Mutational analysis of an antibody Fv designed against an HNH endonuclease

The target was an HNH endonuclease from Aurantimonadaceae.

Target sequence: MARKNRDESWLADEEAERAPPEPCWLCGRPLGKTVDRFHPIPKSRGGKDTVPVHPICRETIDANFTASELVRHAESGTPLTDNETVARFVKWVSGKPADFHSATKTGR

Starting Fv, numbered sequentially along each chain: VH: EVQLVQSGAEVKKPGSSVKVSCKASGGSFKVYGISWVRQAPGQGLEWMGGIFPLNGKTNYAQKFQGRVTITADESTSTAYMELSSLRSEDTAVYYCARSWNFYTPREFTSWGQGTLVTVSS VL: NFMLTQPHSVSESPGKTVTISCTRSSGSIDNEFLYWYQQRPGSAPTTVIYRGSIRPSGVPDRFSGSIDSSSNSASLTISGLKTEDEADYYCQSYDSSTKTVVFGGGTKLTVL

Predicted starting complex, target first:
């Protein structure tokens, strides 16, 4: 007599459905298997808070902003996507899978 | 996993004020934006304003300018919306909503359960 | 300042496909991202589409969003319609000139 009902008793997917994960803080896509933590105010400038980002999104931020620029964005309340290169990147990546990664290109 | 828990329902007289609270849990409070959105009975969603807790900057819809005050207390992870000079047409469910990007209070991922405010004589 | 216009109601049978439109009155719909929310009676809204076409985790893939620049409109499409999809649906965008959030008027979806 086969006991197949053990798989149904181990299903805990209901917890995942109750609390859907936050999207990537930069691009808005669902987060994937690999998630980086980004400091919107850099640690070197006293930033203690982190937000989740895709690795490719983290690399894009790092390639396009200095620490001083990140602080100015936080103080003025202006999105990093006001940077034209980053805005173009976010549109480009919008159709990609959550764990998509390629070599990061600078806005230059 | 971020939860927004709002204060309980209120019954108010015309001309008075109401202050609704919205406590955030399960994340860093000051790096996300908080907005307030109301819904009168049988009506649609109406944005009232929002706050960026990191610098305290607020923006209000013109309709509410001068009557609404939105504040945030980082130490308690709580946002507040105060609406003054209440009228019967202010009867509504008031929602707080958290944006996933703190630079703008415009991309909502979490909503509070709502607070019914009834204004009647 | 602009408005987002939605039909007041739409209806369709289970298993069929429905499309809810959202038309921007002035300025290009491509100027800012567009969002869709579902609200069941007595409940807070939940996000079903953000940034025009992206589904949050947990939203069924039968929900899809699209932008049509030529008609200055967005669409929420629900295929394989289920009775649990019966709800109010709102589109939302942002007015960067006034720094204000703009909601559409909402659409009641009835599943017959």
């Amino acid at each position: 007599m086969a006991r197949k009902n053990r798989d149904e008793s181990w299903l805990a997917d209901e917890e995942a459905e109750r609390a859907p994960p936050e999207p990537c803080w930069l691009c808005g896509r669902p987060l994937g298997k690999t998630v980086d933590r980004f400091h919107p105010i850099p640690k070197s400038r006293g930033g203690k808070d982190t937000v989740p980002v895709h690795p490719i999104c983290r690399e894009t931020i790092d390639a396009n902003f200095t620490a001083s620029e990140l602080v100015r964005h936080a103080e003025s309340g202006t999105p990093l996507t006001d940077n034209e290169t980053v805005a173009r990147f976010v549109k480009w990546v919008s159709g990609k899978p959550a764990d998509f990664h390629s070599a990061t290109k600078t806005g230059r | 996993e971020v939860q927004l828990v709002q204060s309980g329902a209120e019954v108010k007289k015309p001309g008075s004020s109401v202050k609704v609270s919205c406590k955030a849990s399960g994340g860093s409070f000051k790096v996300y934006g908080i907005s307030w959105v109301r819904q009168a009975p049988g009506q649609g969603l109406e944005w009232m304003g929002g706050i960026f807790p990191l610098n305290g900057k607020t923006n209000y819809a013109q309709k509410f300018q001068g009557r609404v005050t939105i504040t945030a207390d980082e130490s308690t992870s709580t946002a507040y919306m105060e609406l003054s000079s209440l009228r019967s047409e202010d009867t509504a469910v008031y929602y707080c909503a958290r944006s996933w990007n703190f630079y703008t209070p415009r991309e909502f991922t979490s909503w509070g359960q709502g607070t019914l405010v009834t204004v009647s004589s | 300042n602009f408005m987002l216009t939605q039909p007041h109601s739409v209806s369709e049978s289970p298993g069929k496909t429905v499309t809810i439109s959202c038309t921007r009155s002035s300025g290009s719909i491509d100027n800012e991202f567009l969002y869709w929310y579902q609200q069941r009676p007595g409940s807070a809204p939940t996000t079903v589409i953000y940034r025009g076409s992206i589904r949050p985790s947990g939203v069924p893939d039968r929900f899809s969003g699209s932008i049509d620049s030529s008609s200055n409109s967005a669409s929420l499409t629900i295929s394989g319609l289920k009775t649990e999809d019966e709800a109010d649906y709102y589109c939302q965008s942002y007015d960067s000139s006034t720094k204000t959030v703009v909601f559409g008027g909402g659409t009641k979806l009835t599943v017959l």

All structures and outcomes described here were predicted by computation, and none was measured.

Round 1 combined heavy L54Y, heavy Y103I and light I54L, and predicted affinity stayed about the same. Heavy Y54, in CDR-H2, kept the leucine's contact with target I41 and added A74. In CDR-H3, heavy I103 lay against target G77 and P79, giving up the tyrosine's packing with W25, A74, T78 and L80, while heavy T109 lost target P23. Light 54 remained peripheral. Gains may have offset losses, and the starting design remained the current lead.

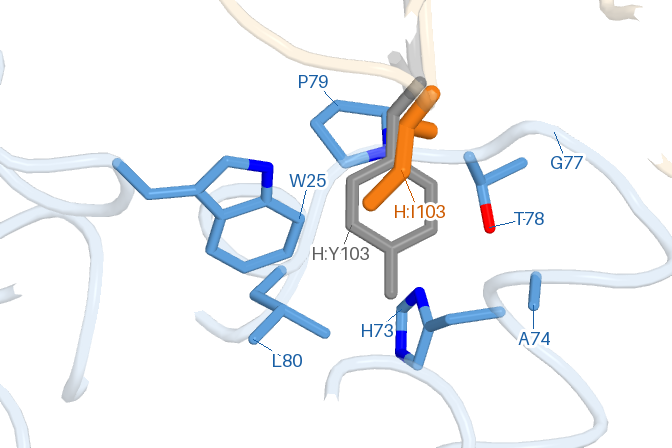
Heavy Y103I near target W25, A74, G77 and P79, with the old side chain gray, the new one orange and target residues blue. Throughout, dashed lines are the polar contacts of just the one model drawn; some don't hold up in repeat predictions, and the text doesn't count them.

Round 2 introduced heavy K57Y, F102L and R106K, and the modelled interaction got weaker. The variant could not be placed reliably on the target. Heavy F102 had rested against target W25, P40 and A74, whereas the other two positions were marginal, so loss of its ring was a plausible but unproven cause.

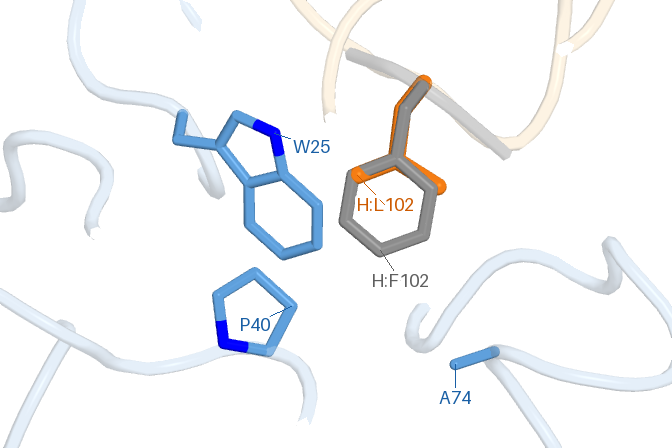
Heavy F102L with target W25, P40 and A74.

With heavy W100Y, N101S and Y103N in round 3, predicted affinity fell. No dependable binding geometry emerged. All three original CDR-H3 residues had engaged target W25, the aromatics by packing and the asparagine by a hydrogen bond to its backbone, and their contributions could not be separated.

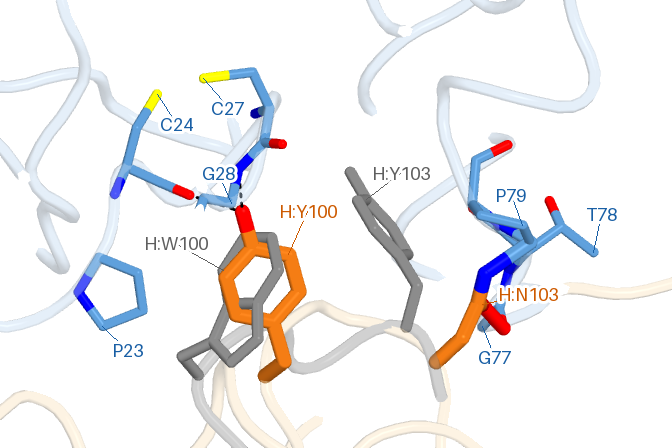
Heavy W100Y and Y103N with target P23, C24, G28 and G77 to P79.

Round 4 tested heavy W100G alone, and the modelled interaction got stronger. The tryptophan had covered target P23 to L26 and G28, while glycine only grazed P23 and W25. Lost contact does not itself explain a gain, but removing the bulk may have let the loops settle more favorably, and heavy Y32 now lay against target W25. This variant became the current lead.

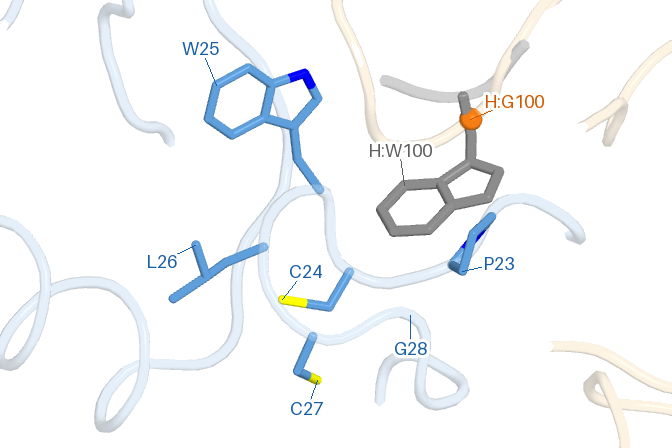
Heavy W100G beside target P23 to G28.

Round 5 brought together heavy Y32F, G100W, N101G and Y103N, giving what was expected to be a weaker binder. Heavy F32 preserved the packing with target W25 and V51, and the restored tryptophan met E22, P23, W25 and P52. However, heavy G101 made no lasting contact, heavy N103 abandoned the tyrosine's site around target W25 and A74, and heavy K30 lost its salt bridge to target D49. Both the returning bulk and the missing ring could have contributed.

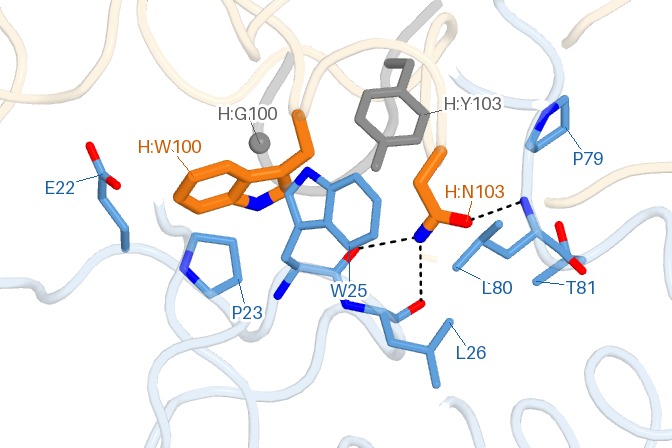
Heavy Y103N and G100W with target E22, P23, W25 and P79 to T81, the old binder superimposed on the new pose.

In round 6, heavy Y103I on its own lowered predicted affinity. Isoleucine still reached target W25 and T78 but exchanged H73, A74 and G77 for P79 and L80. Hydrophobic character alone seemed insufficient here, perhaps because a short, branched side chain cannot span the surface that a flat ring covers.

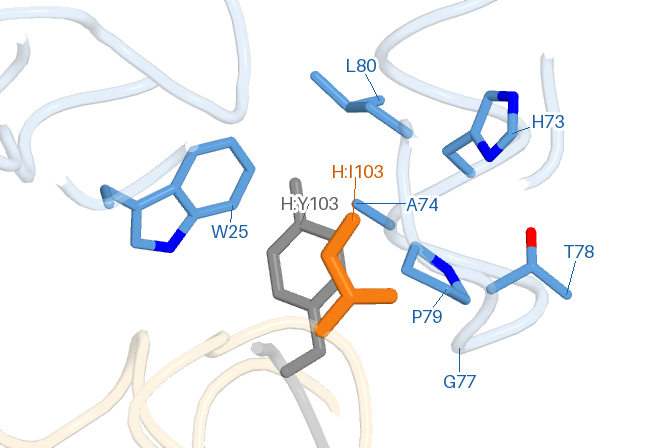
Heavy Y103I with target W25, H73, A74 and G77 to L80.

Light R51E, in round 7, left the modelled interaction essentially unchanged. This CDR-L2 arginine had donated hydrogen bonds to the backbone of target L26 and C27, whereas glutamate simply leaned on G28. Tolerance of a charge reversal suggested that those bonds contributed little on balance. The mutation was not kept.

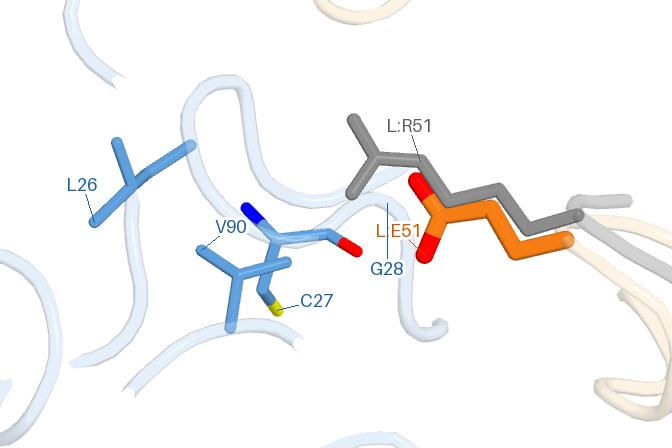
Light R51E with target L26, C27, G28 and V90.

Round 8 placed heavy S28D in CDR-H1, and predicted affinity dropped. Serine had hydrogen-bonded to target D49 and the backbone of T50. Aspartate lost those bonds and set a negative charge beside D49, which apparently outweighed both its new salt bridge to target R37 and added packing between heavy V31 and target V51.

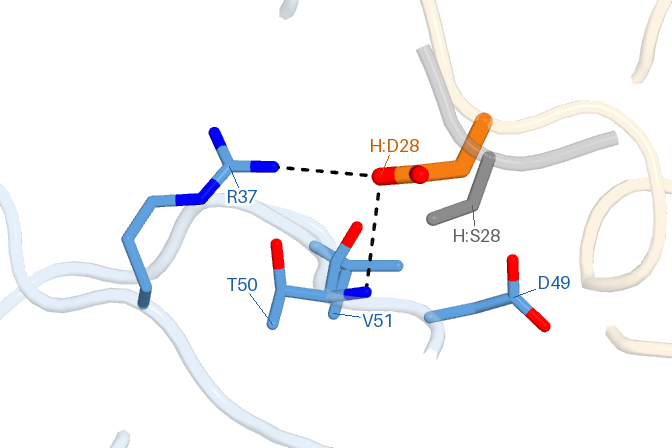
Heavy S28D with target R37, D49, T50 and V51.

Round 9 combined heavy F52Q, heavy E107S and light R51Y, with no appreciable change in predicted affinity. Glutamine loosened the contact with target G77, and heavy 107 stayed out of the interface. Light Y51 replaced the arginine's hydrogen bonds with packing against target C27 and G28, again suggesting a permissive position. The current lead was retained.

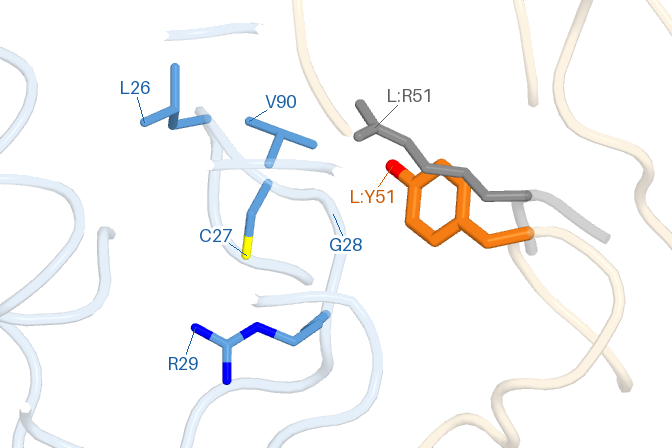
Light R51Y with target L26 to R29 and V90.

Heavy K30R, heavy N101V and light E32S followed in round 10, and predicted affinity rose. Arginine preserved the salt bridge to target D49, valine lightly touched the target loop around W25, and light 32 had no persistent contact before or after. The clearest change was at heavy F102, which gained a main-chain hydrogen bond with the backbone of target W25 and packing against L26 and L80. The β-branched valine may have steadied its neighbor, although it was not tested alone. All three mutations were carried forward.

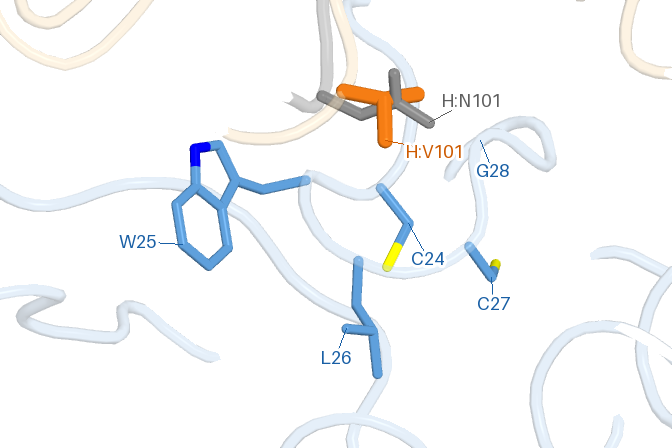
Heavy N101V beside target C24 to G28.

Round 11 joined heavy G27L and Y103N with light R51N and I54T, and the modelled interaction became much weaker. Heavy N103 hydrogen-bonded to the backbone of target G77 but no longer covered W25, P40, H73 or A74. Heavy F102 lost target L26 and L80, and heavy V2 and L27 lacked the earlier contacts with target E22. Light T54 met target P30 instead of R29 and S94, and light N51 was marginal. A new salt bridge from light D30 to target K91 did not compensate, consistent with a need for aromatic packing by CDR-H3.

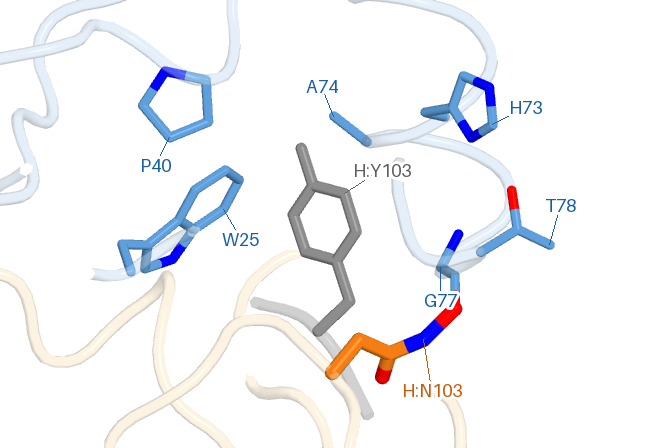
Heavy Y103N with target W25, P40, H73, A74 and G77.

Round 12 made the single mutation heavy F52I, and the product was expected to be a stronger binder. Isoleucine sat against target G77 as phenylalanine had, while heavy V31 gained packing with target V51. The smaller side chain may have eased the fit of the adjacent loop, but the contacts offered only a partial explanation. The variant became the current lead.

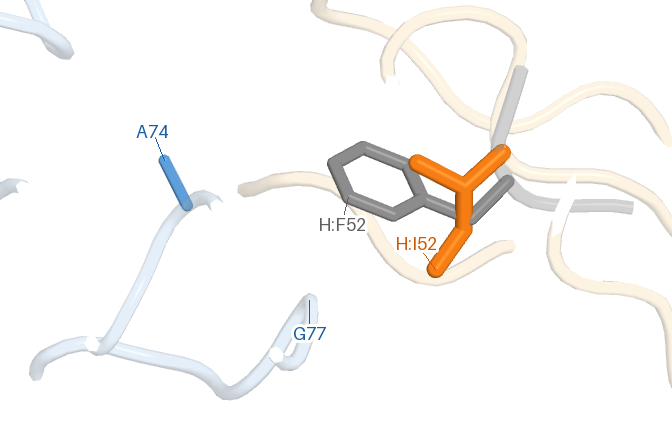
Heavy F52I with target A74 and G77.

In round 13, heavy V31F, L54Y and Y103D caused a steep fall in predicted affinity. The complex could not be modelled with confidence. Heavy V31 had fitted against target P40, D49 and V51, and heavy L54 against target I41 and A74. Crowding at heavy 31, or a charge on the largely nonpolar site of heavy Y103, could have been responsible. Heavy L54Y was less suspect, having appeared in the neutral first round.

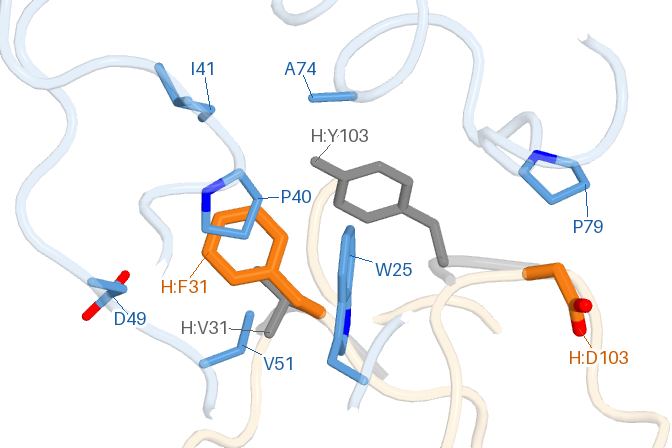
Heavy V31F and Y103D with target W25, P40, D49, V51 and A74.

Round 14 introduced heavy G27Y, L54I and R106Y with light T100S, and the modelled interaction strengthened. Heavy Y27 only brushed target E22, as glycine had, and heavy I54 kept target A74 but lost I41. Heavy Y106 gave up the arginine's contact with target P79, and light 100 remained outside the interface. These contacts did not account for the gain. All four mutations entered the current lead.

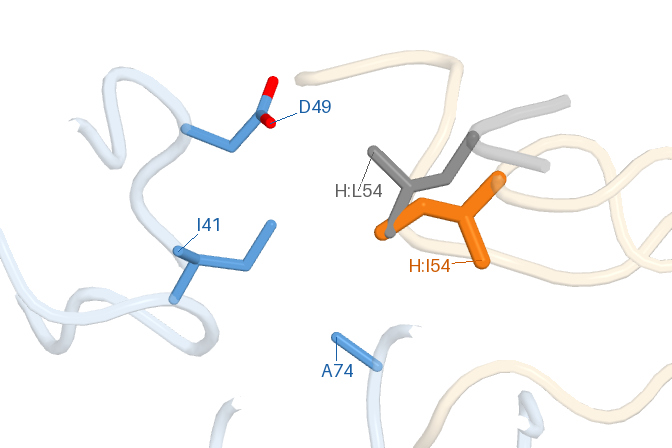
Heavy L54I with target I41, D49 and A74.

Heavy G100Y, tested in round 15, was expected to give a far weaker binder. Glycine had sat close to target P23, C24 and W25, yet tyrosine found no stable contact. Together with round 4, this suggested that a large ring here interfered with the seating of CDR-H3.

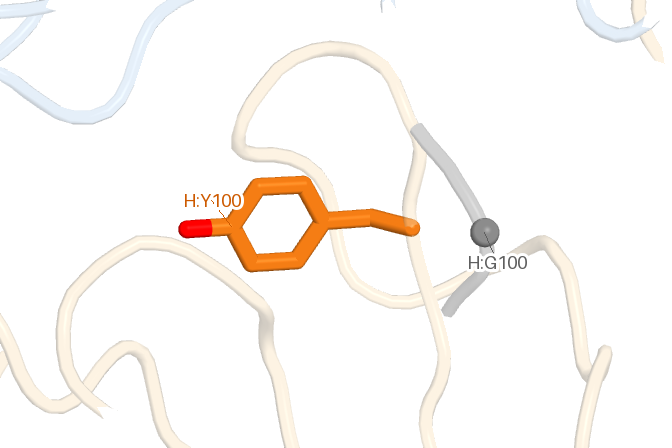
Heavy G100Y, with the old binder superimposed on the new pose and no target residue near enough to be drawn.

Round 16 combined heavy S28R, heavy I54M and light P56G, and predicted affinity fell sharply. The variant had no trustworthy placement, so its contacts could not be read. Heavy S28 had fitted against target D49 and bonded to the T50 backbone, heavy I54 had met target A74, and light P56 had skimmed target P30. Arginine may have been too long for the serine's site despite its complementary charge, though the other mutations could also have been responsible.

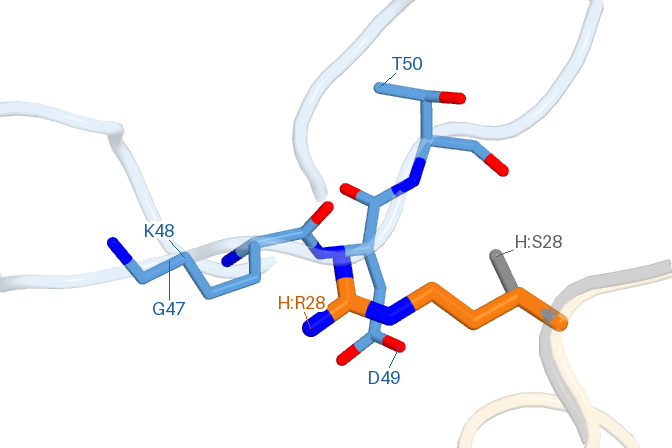
Heavy S28R with target G47 to T50, the variant superimposed on the earlier design's pose.

With heavy T104Q in round 17, the modelled interaction weakened. Glutamine turned a glancing contact with target P79 into firmer packing, and heavy Y103 gained target H73. Meanwhile, heavy V31 lost target V51, and heavy Y32 lost its hydrogen bond to target E22. The local gain in CDR-H3 thus appeared to come at the expense of CDR-H1.

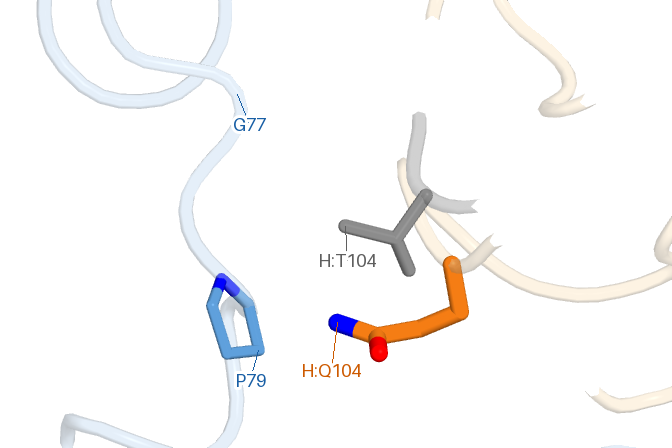
Heavy T104Q with target G77 and P79.

The best design overall was the lead from round 14, with a confidently modelled interface and a predicted affinity far above that of the start. It carried heavy G27Y, K30R, F52I, L54I, W100G, N101V and R106Y, together with light E32S and T100S.

Final Fv: VH: EVQLVQSGAEVKKPGSSVKVSCKASGYSFRVYGISWVRQAPGQGLEWMGGIIPINGKTNYAQKFQGRVTITADESTSTAYMELSSLRSEDTAVYYCARSGVFYTPYEFTSWGQGTLVTVSS VL: NFMLTQPHSVSESPGKTVTISCTRSSGSIDNSFLYWYQQRPGSAPTTVIYRGSIRPSGVPDRFSGSIDSSSNSASLTISGLKTEDEADYYCQSYDSSTKSVVFGGGTKLTVL

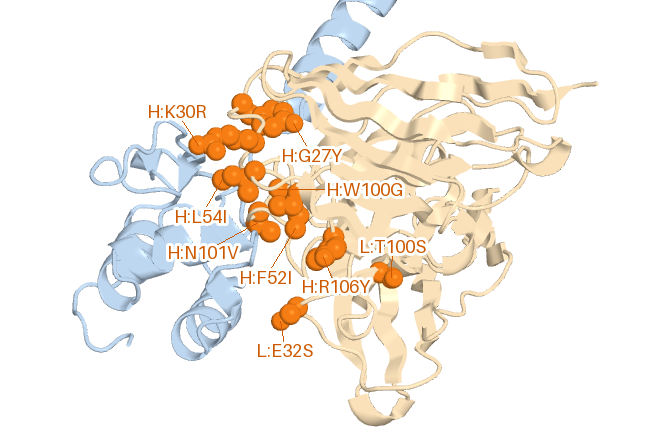
The whole final complex, with the target pale blue, the binder pale orange and side chains that differ from the start as orange spheres.

Taken together, the predictions favored a binder centered on target W25. Aromatic residues at heavy 102 and 103 packed around it, with F102 also bonding to its backbone and reaching target L26 and L80, and Y103 extending to target P40, A74 and G77. These rings were best preceded by glycine at heavy 100, and valine at heavy 101 was part of a favorable combination.

Around this center, the favored design used a small hydrogen-bonding residue at heavy 28 and a positive one at heavy 30 near target D49. Heavy V31 and Y32 covered target V51, while heavy Y32 and R98 supplied a hydrogen bond and a salt bridge to target E22. Medium-sized aliphatic residues at heavy 52 and 54 met target G77 and A74, and light 51 tolerated varied chemistry. The predictions argued against large rings at heavy 100, nonaromatic replacements at heavy 103, an acid beside target D49, and extra local packing that cost contacts elsewhere.